# Design review: a minibinder against a Malaciobacter protein

The target is the pyridoxamine 5'-phosphate oxidase N-terminal domain-containing protein from Malaciobacter.

Target sequence: MLNEFINSFKSIILASIDENDFPFNSYAPFIKYNNRYYVYLSDMAKHARNLKSNPKVSIFFIEDENNCENIFARKRVIFQANSTIIKRGSDKFESILDKFENLDKKTVKMTRKMSDFNLFELEVNYGEAVFGFGRAYNIGGKNFDELIQRENQKAHTSK

Starting binder: MPKEALEFQATVLGAREEDVPRSIGLELLRLALESIEDDGADEHEFAGVTVTKEEVERWIREVAS

Modelled complex:
Amino acid sequence: MLNEFINSFKSIILASIDENDFPFNSYAPFIKYNNRYYVYLSDMAKHARNLKSNPKVSIFFIEDENNCENIFARKRVIFQANSTIIKRGSDKFESILDKFENLDKKTVKMTRKMSDFNLFELEVNYGEAVFGFGRAYNIGGKNFDELIQRENQKAHTSK
Amino acid sequence: MPKEALEFQATVLGAREEDVPRSIGLELLRLALESIEDDGADEHEFAGVTVTKEEVERWIREVAS
Repeated sequence: MLNEFINSFKSIILASIDENDFPFNSYAPFIKYNNRYYVYLSDMAKHARNLKSNPKVSIFFIEDENNCENIFARKRVIFQANSTIIKRGSDKFESILDKFENLDKKTVKMTRKMSDFNLFELEVNYGEAVFGFGRAYNIGGKNFDELIQRENQKAHTSK
Repeated sequence: MPKEALEFQATVLGAREEDVPRSIGLELLRLALESIEDDGADEHEFAGVTVTKEEVERWIREVAS
């Protein structure tokens, strides 16, 4: 359920912290590998500059509102993470960029040559999920891949 | 300055058109042209944007001038 939901996305929504301590929403294509999330971002984009100055970021997956059964309970996953820049030319950099090339070979081969692009590794340290009304979970476990049932207020249902 | 070139650069970089320095935009266009020439195709798609060799060559001339 959790992995199927996450794997249905090709891009993630990010909330980064800007130079004035305001949240800044953006999105990017991503790679999930070994329970880490990766984005490859140009310095020309504000979210890259934000992550360079403040490593705290939120990662957001949410179903399209046109596909939801209940607009007040859209299926979603929220992670909080710390960002680290992966050194250009390192074995990890090359391995992850090979995976990015599988998404868009021509574009990534080109941007891989540009020094203003940075590979960010996002390591999750908090998670929660909603998979419908009354189905709210914490996400836990060593790898942040286990749904942990949250206490809910079933006695106060909107029926 | 052609609007299509600005849109292409912005899309590939994930940036606003006004935030792309001329030097970075030109580097991107030259790398795109190199990729087109290596492949021998008439068209290439970068970040969902289809461009021709002739378009990219024209854009480089206009940006570099």

All structures and outcomes here are computed predictions, and none has been confirmed by experiment.

## The Met44 loop and the Met110 helix

The A15V variant is thought to leave the binder less able to bind the target. Binder Ala15 sits in a loop against target Met44. Valine adds target Ala45, but binder Leu13 loses target Ser42 and binder Ile24 loses Met44, suggesting that the branched side chain displaces its neighbours.

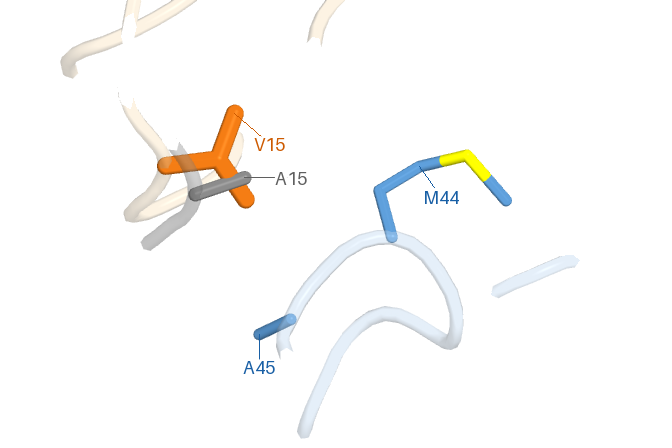
A15V beside target Met44 and Ala45, with the old side chain gray, the new one orange and target residues blue. Each close-up shows one of several predicted models, with close polar atoms joined by dashes; the text follows the consensus of the predictions, so the two can differ.

After L31Q/F46W/A47G, the binder is predicted to hold the target far more loosely than the running best does. In the binder's second helix, Leu31 covers target Met110, Lys113 and Met114, whereas polar glutamine keeps only Met110. Trp46 adds target Thr107, but Gly47 loses alanine's backbone hydrogen bonds to target Asp104 and Thr107. Binder Asp39 also loses its salt bridge to target Lys106. No single mutation can be blamed.

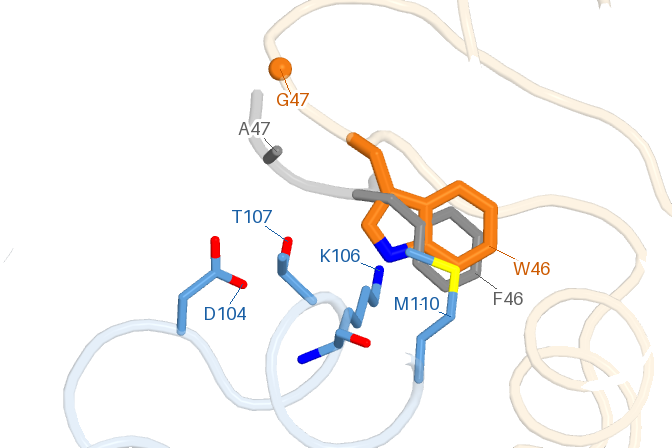
F46W and A47G with target Asp104, Lys106, Thr107 and Met110.

Versus the running best, A15E/I24V/L31I is expected to bind far worse. Binder Ala15 and Ile24 both rest on target Met44, and Leu31 lies along the Met110 helix. The variant cannot be placed reliably, so it is unclear whether the new charge or the reshaped hydrophobic side chains matter more.

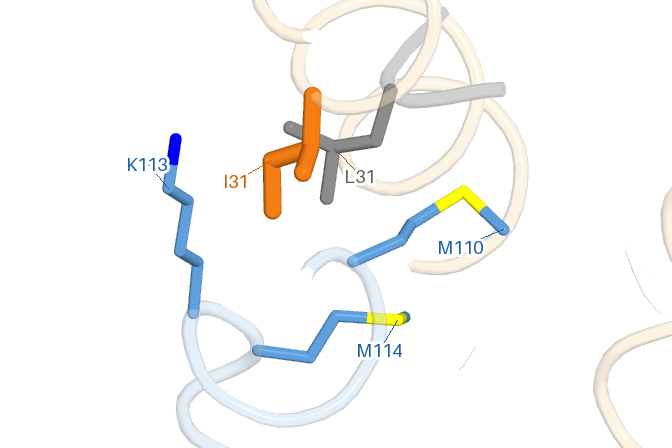
L31I with target Met110, Lys113 and Met114.

With V20I, predicted binding is about the same. The binder's loop residue Val20 has no steady partner, and isoleucine only grazes target Met44, while binder His44 slips off target Lys106. The mutation is not kept.

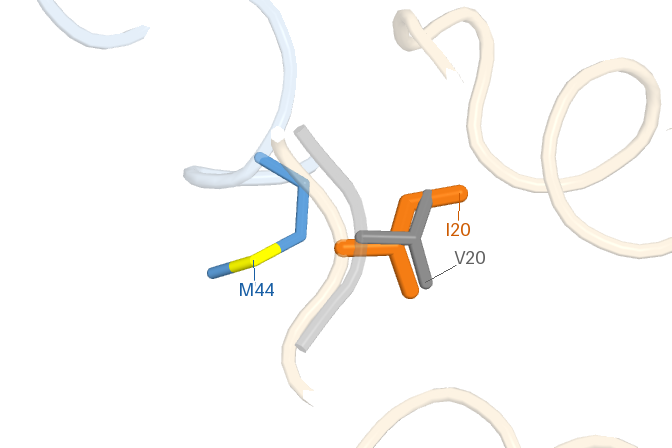
V20I near target Met44.

Between the running best and L28F/D39E/F46Y, the predictions favor the running best by a wide margin. Each new side chain keeps its predecessor's target partners: Met110 and Met114 for Phe28, the Lys106 salt bridge for Glu39, and Lys106 and Met110 for Tyr46. Binder Val12 loses Met110 and binder Leu13 gains Met114, shifts that hardly explain so large a drop.

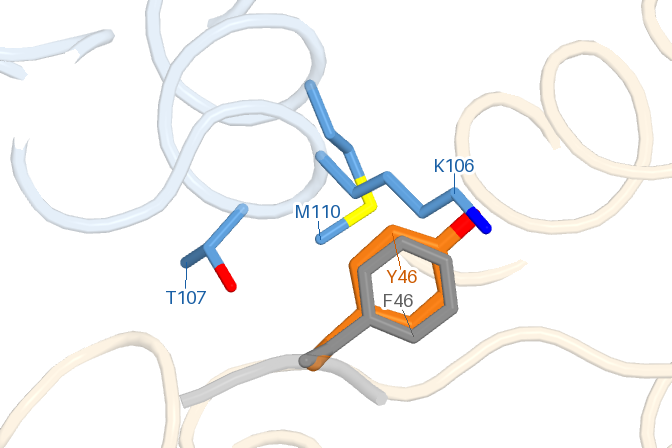
F46Y with target Lys106, Thr107 and Met110.

The predicted affinity of L28G trails that of the running best by far. Binder Leu28 lies against target Met110 and Met114, and without it no dependable complex emerges. Glycine probably leaves a hole in this hydrophobic patch and may also destabilize the binder's second helix.

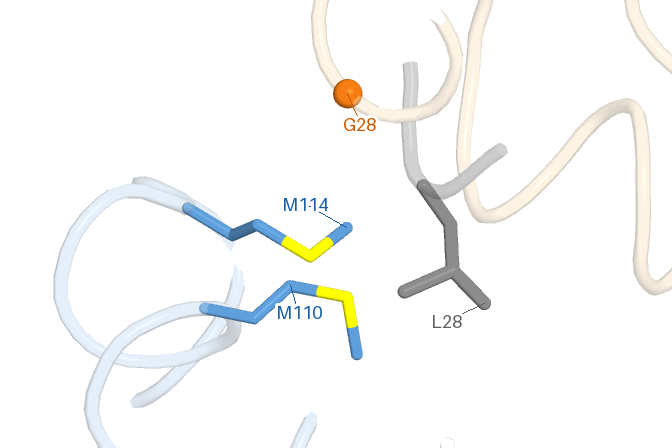
L28G, laid onto the earlier design's pose, with target Met110 and Met114.

The L13Y/L28I/F46L variant is thought to leave the binder much less able to bind. Leu13, in the binder's first helix, meets target Ser42 and Phe117, while binder Leu28 and Phe46 share target Met110. The replacements are largely hydrophobic, yet their placement is uncertain, hinting that shape matters as well as greasiness.

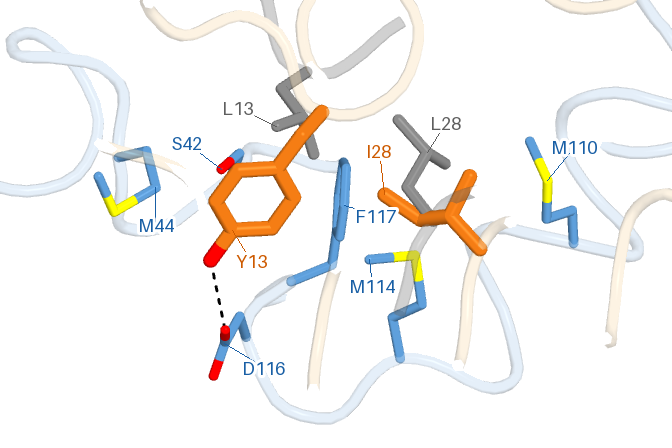
L13Y and L28I with target Ser42, Met44, Met110, Met114, Asp116 and Phe117.

## The binder's third helix

After E57R, the binder is predicted to hold the target more tightly, and this variant becomes the running best. Neither glutamate nor arginine at this position makes steady contact with the target, so the contacts do not explain the gain. Reversing a charge on this acidic binder might help its fold or overall electrostatics.

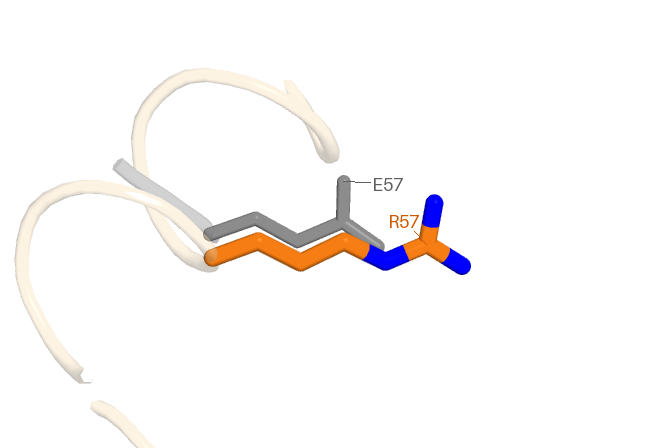
E57R, with no target residue close enough to be drawn.

## The Lys106 and Met44 flanks

Versus the running best, which now carries Arg57, L13M/H44Q/F46W is expected to bind far worse. Binder Leu13 meets target Ser42 and Phe117, while His44 and Phe46, on the binder's first strand, lie against target Lys106. With both flanks altered, no reliable binding geometry appears, and the cause cannot be separated out.

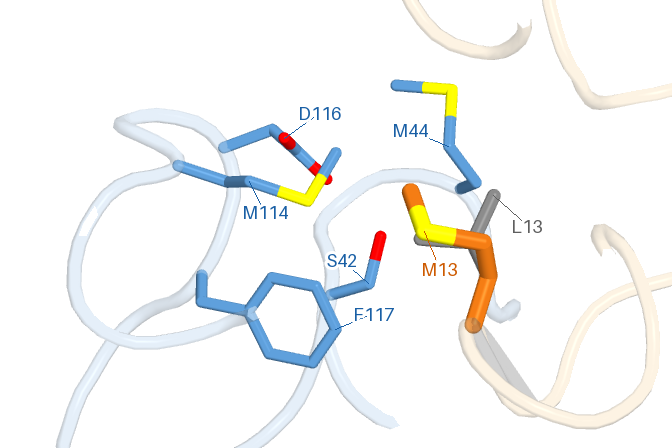
L13M with target Ser42, Met44, Met114, Asp116 and Phe117.

For I24H/E27T/F46E, the prediction is much weaker binding. Threonine removes the negative charge that binder Glu27 holds near target Asp116, which could help in principle. However, the other mutations put polar groups where binder Ile24 meets target Met44 and binder Phe46 meets target Met110. The complex is too uncertain to show new contacts.

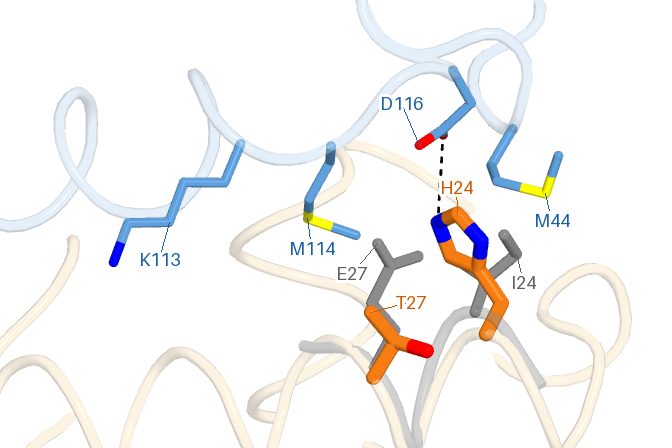
I24H and E27T with target Met44, Lys113, Met114 and Asp116.

Of the running best and the P21R variant, the better predicted binder is the running best, by far. Binder Pro21 rests on target Met44, and the arginine variant finds no settled position. Proline may help shape this loop, at least among its present neighbours.

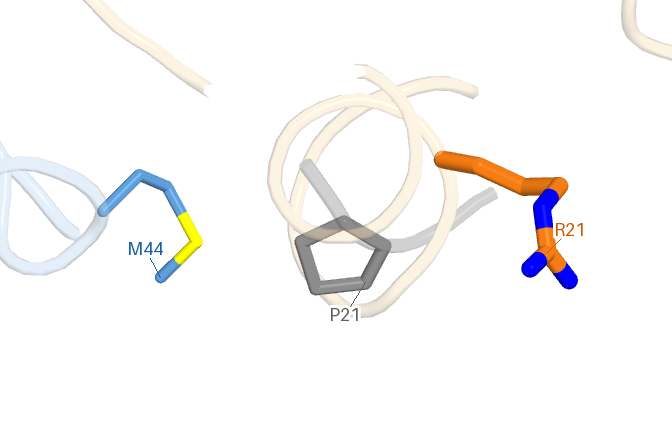
P21R, laid onto the earlier design's pose, with target Met44.

The computed affinity of A15W/L28M/H44E falls far below that of the running best. Trp15 reaches target Ser42 as well as Met44, Met28 keeps leucine's partners, and Glu44 adds a salt bridge to target Lys106 that histidine lacks. Binder Leu31, however, loses target Met114. The bulkier or more flexible side chains may disturb the central fit, though neither is tested alone.

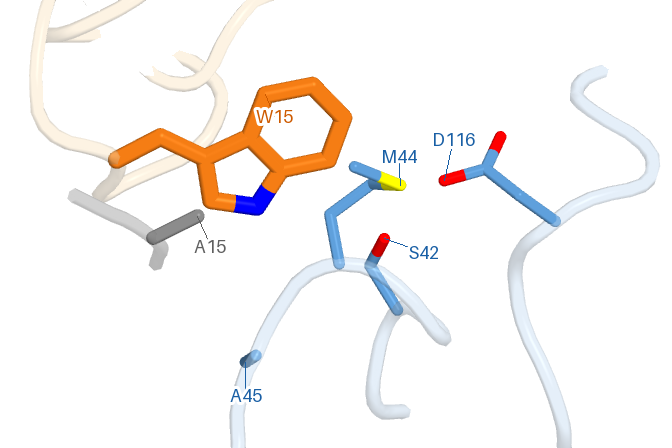
A15W with target Ser42, Met44, Ala45 and Asp116.

The V12P/D19I/F46L variant is thought to leave the binder far less able to bind. Binder Val12 and Phe46 both touch target Met110, while binder Asp19 only brushes target Met44 and Arg49. No trustworthy arrangement results. Proline could distort the first helix, and leucine offers less surface than the aromatic ring.

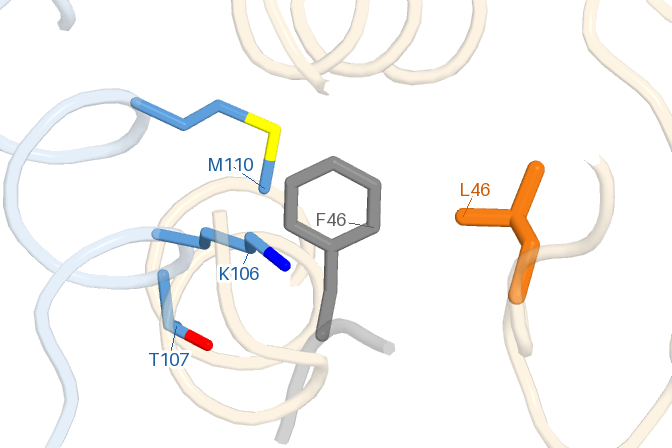
F46L, laid onto the earlier design's pose, with target Lys106, Thr107 and Met110.

After P21R/I24V/H44E, the binder is predicted to hold the target more tightly, and all three mutations join E57R in the running best. Arg21 and Val24 stay on target Met44, and Glu44 adds a salt bridge to target Lys106. Binder Leu13 now reaches Met44 too, and binder Ala15 reaches target Ala45.

Each of these mutations has appeared in a much poorer variant, P21R on its own, so context evidently matters. The smaller valine may make room for arginine while the salt bridge steadies the opposite flank, but their contributions are not isolated.

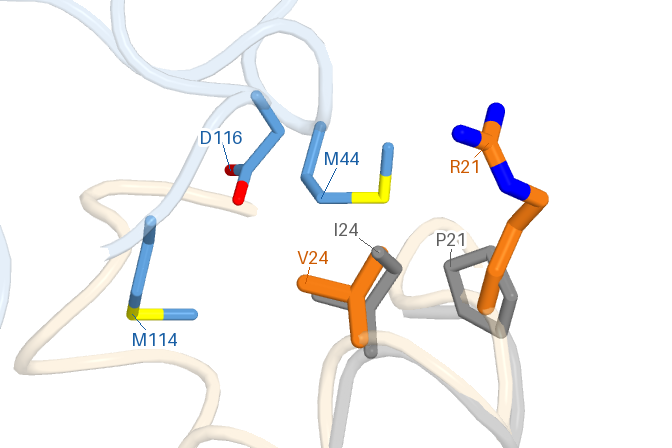
I24V and P21R with target Met44, Met114 and Asp116.

Versus this new running best, A15V is expected to bind worse. Valine keeps alanine's contacts with target Met44 and Ala45, and binder Arg21 even gains a salt bridge to target Asp116. Yet binder Leu13 again leaves target Ser42, this time picking up Met114. The repeat suggests that a small residue at position 15 helps keep Leu13 seated.

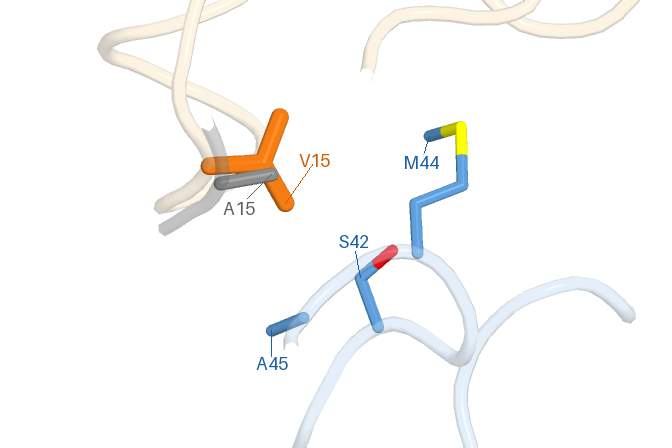
A15V with target Ser42, Met44 and Ala45.

## The patch around Met110 and Met114

With L31R, predicted binding is far worse. Binder Leu31 spans target Met110, Lys113 and Met114, and the arginine variant has no reliable placement. A long cation probably suits neither the methionines nor the neighbouring lysine.

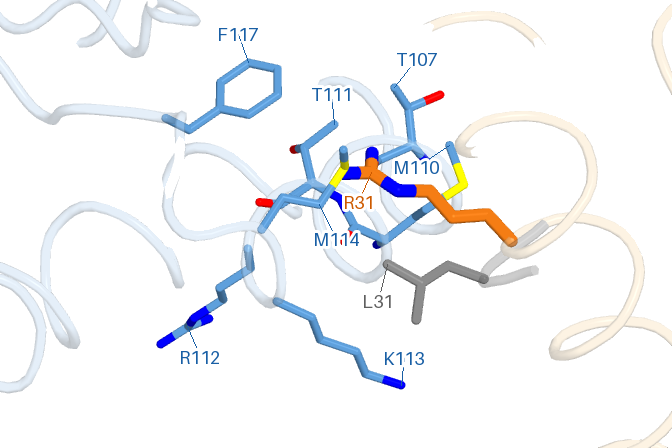
L31R, laid onto the earlier design's pose, with the nearby target residues, including Met110, Lys113 and Met114.

Between the running best and R21V/L31F/A32Q, the predictions strongly favor the running best. The mutations shorten binder Arg21 on target Met44 and enlarge both Leu31 and Ala32, which just reaches target Met110. Crowding against the target helix is plausible, but the complex is too poorly defined to confirm it.

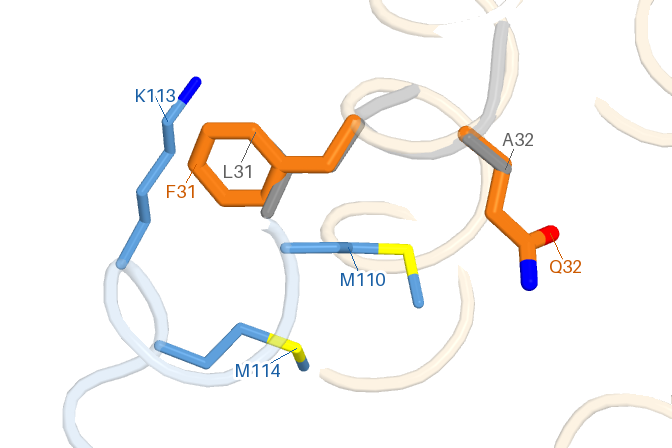
L31F and A32Q with target Met110, Lys113 and Met114.

## The whole interface

The best design overall carries P21R/I24V/H44E/E57R. It is predicted to bind far better than the starting binder, with a confidently modelled interface.

Final binder: MPKEALEFQATVLGAREEDVRRSVGLELLRLALESIEDDGADEEEFAGVTVTKEEVRRWIREVAS

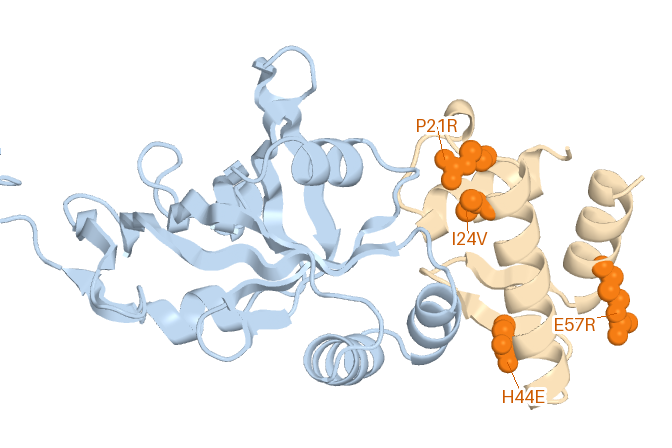
The final complex, with the target pale blue, the binder pale orange and side chains that differ from the start as orange spheres.

The predictions favor a close-fitting hydrophobic centre. Binder Val12, Leu28, Leu31 and Phe46 cover target Met110, and the two leucines also cover Met114. Glycine at 28 and arginine at 31 are each very costly alone. Every variant replacing Phe46 also fares badly, though always with other mutations present.

At the target's Met44 loop, they favor a small Ala15 beside Leu13, which reaches target Ser42, Met44 and Phe117. Arg21 and Val24 are best carried together with Glu44, since P21R alone is strongly disfavored.

At the rim, the favored design sets acids against lysines: binder Asp39 and Glu44 against target Lys106, and binder Glu34 against target Lys113. The backbone of binder Ala47 hydrogen-bonds to target Thr107, and Arg57 helps without steady contact. The predictions argue against holes or charges over the methionine patch, extra bulk at position 15, and assuming that an added contact means a better design.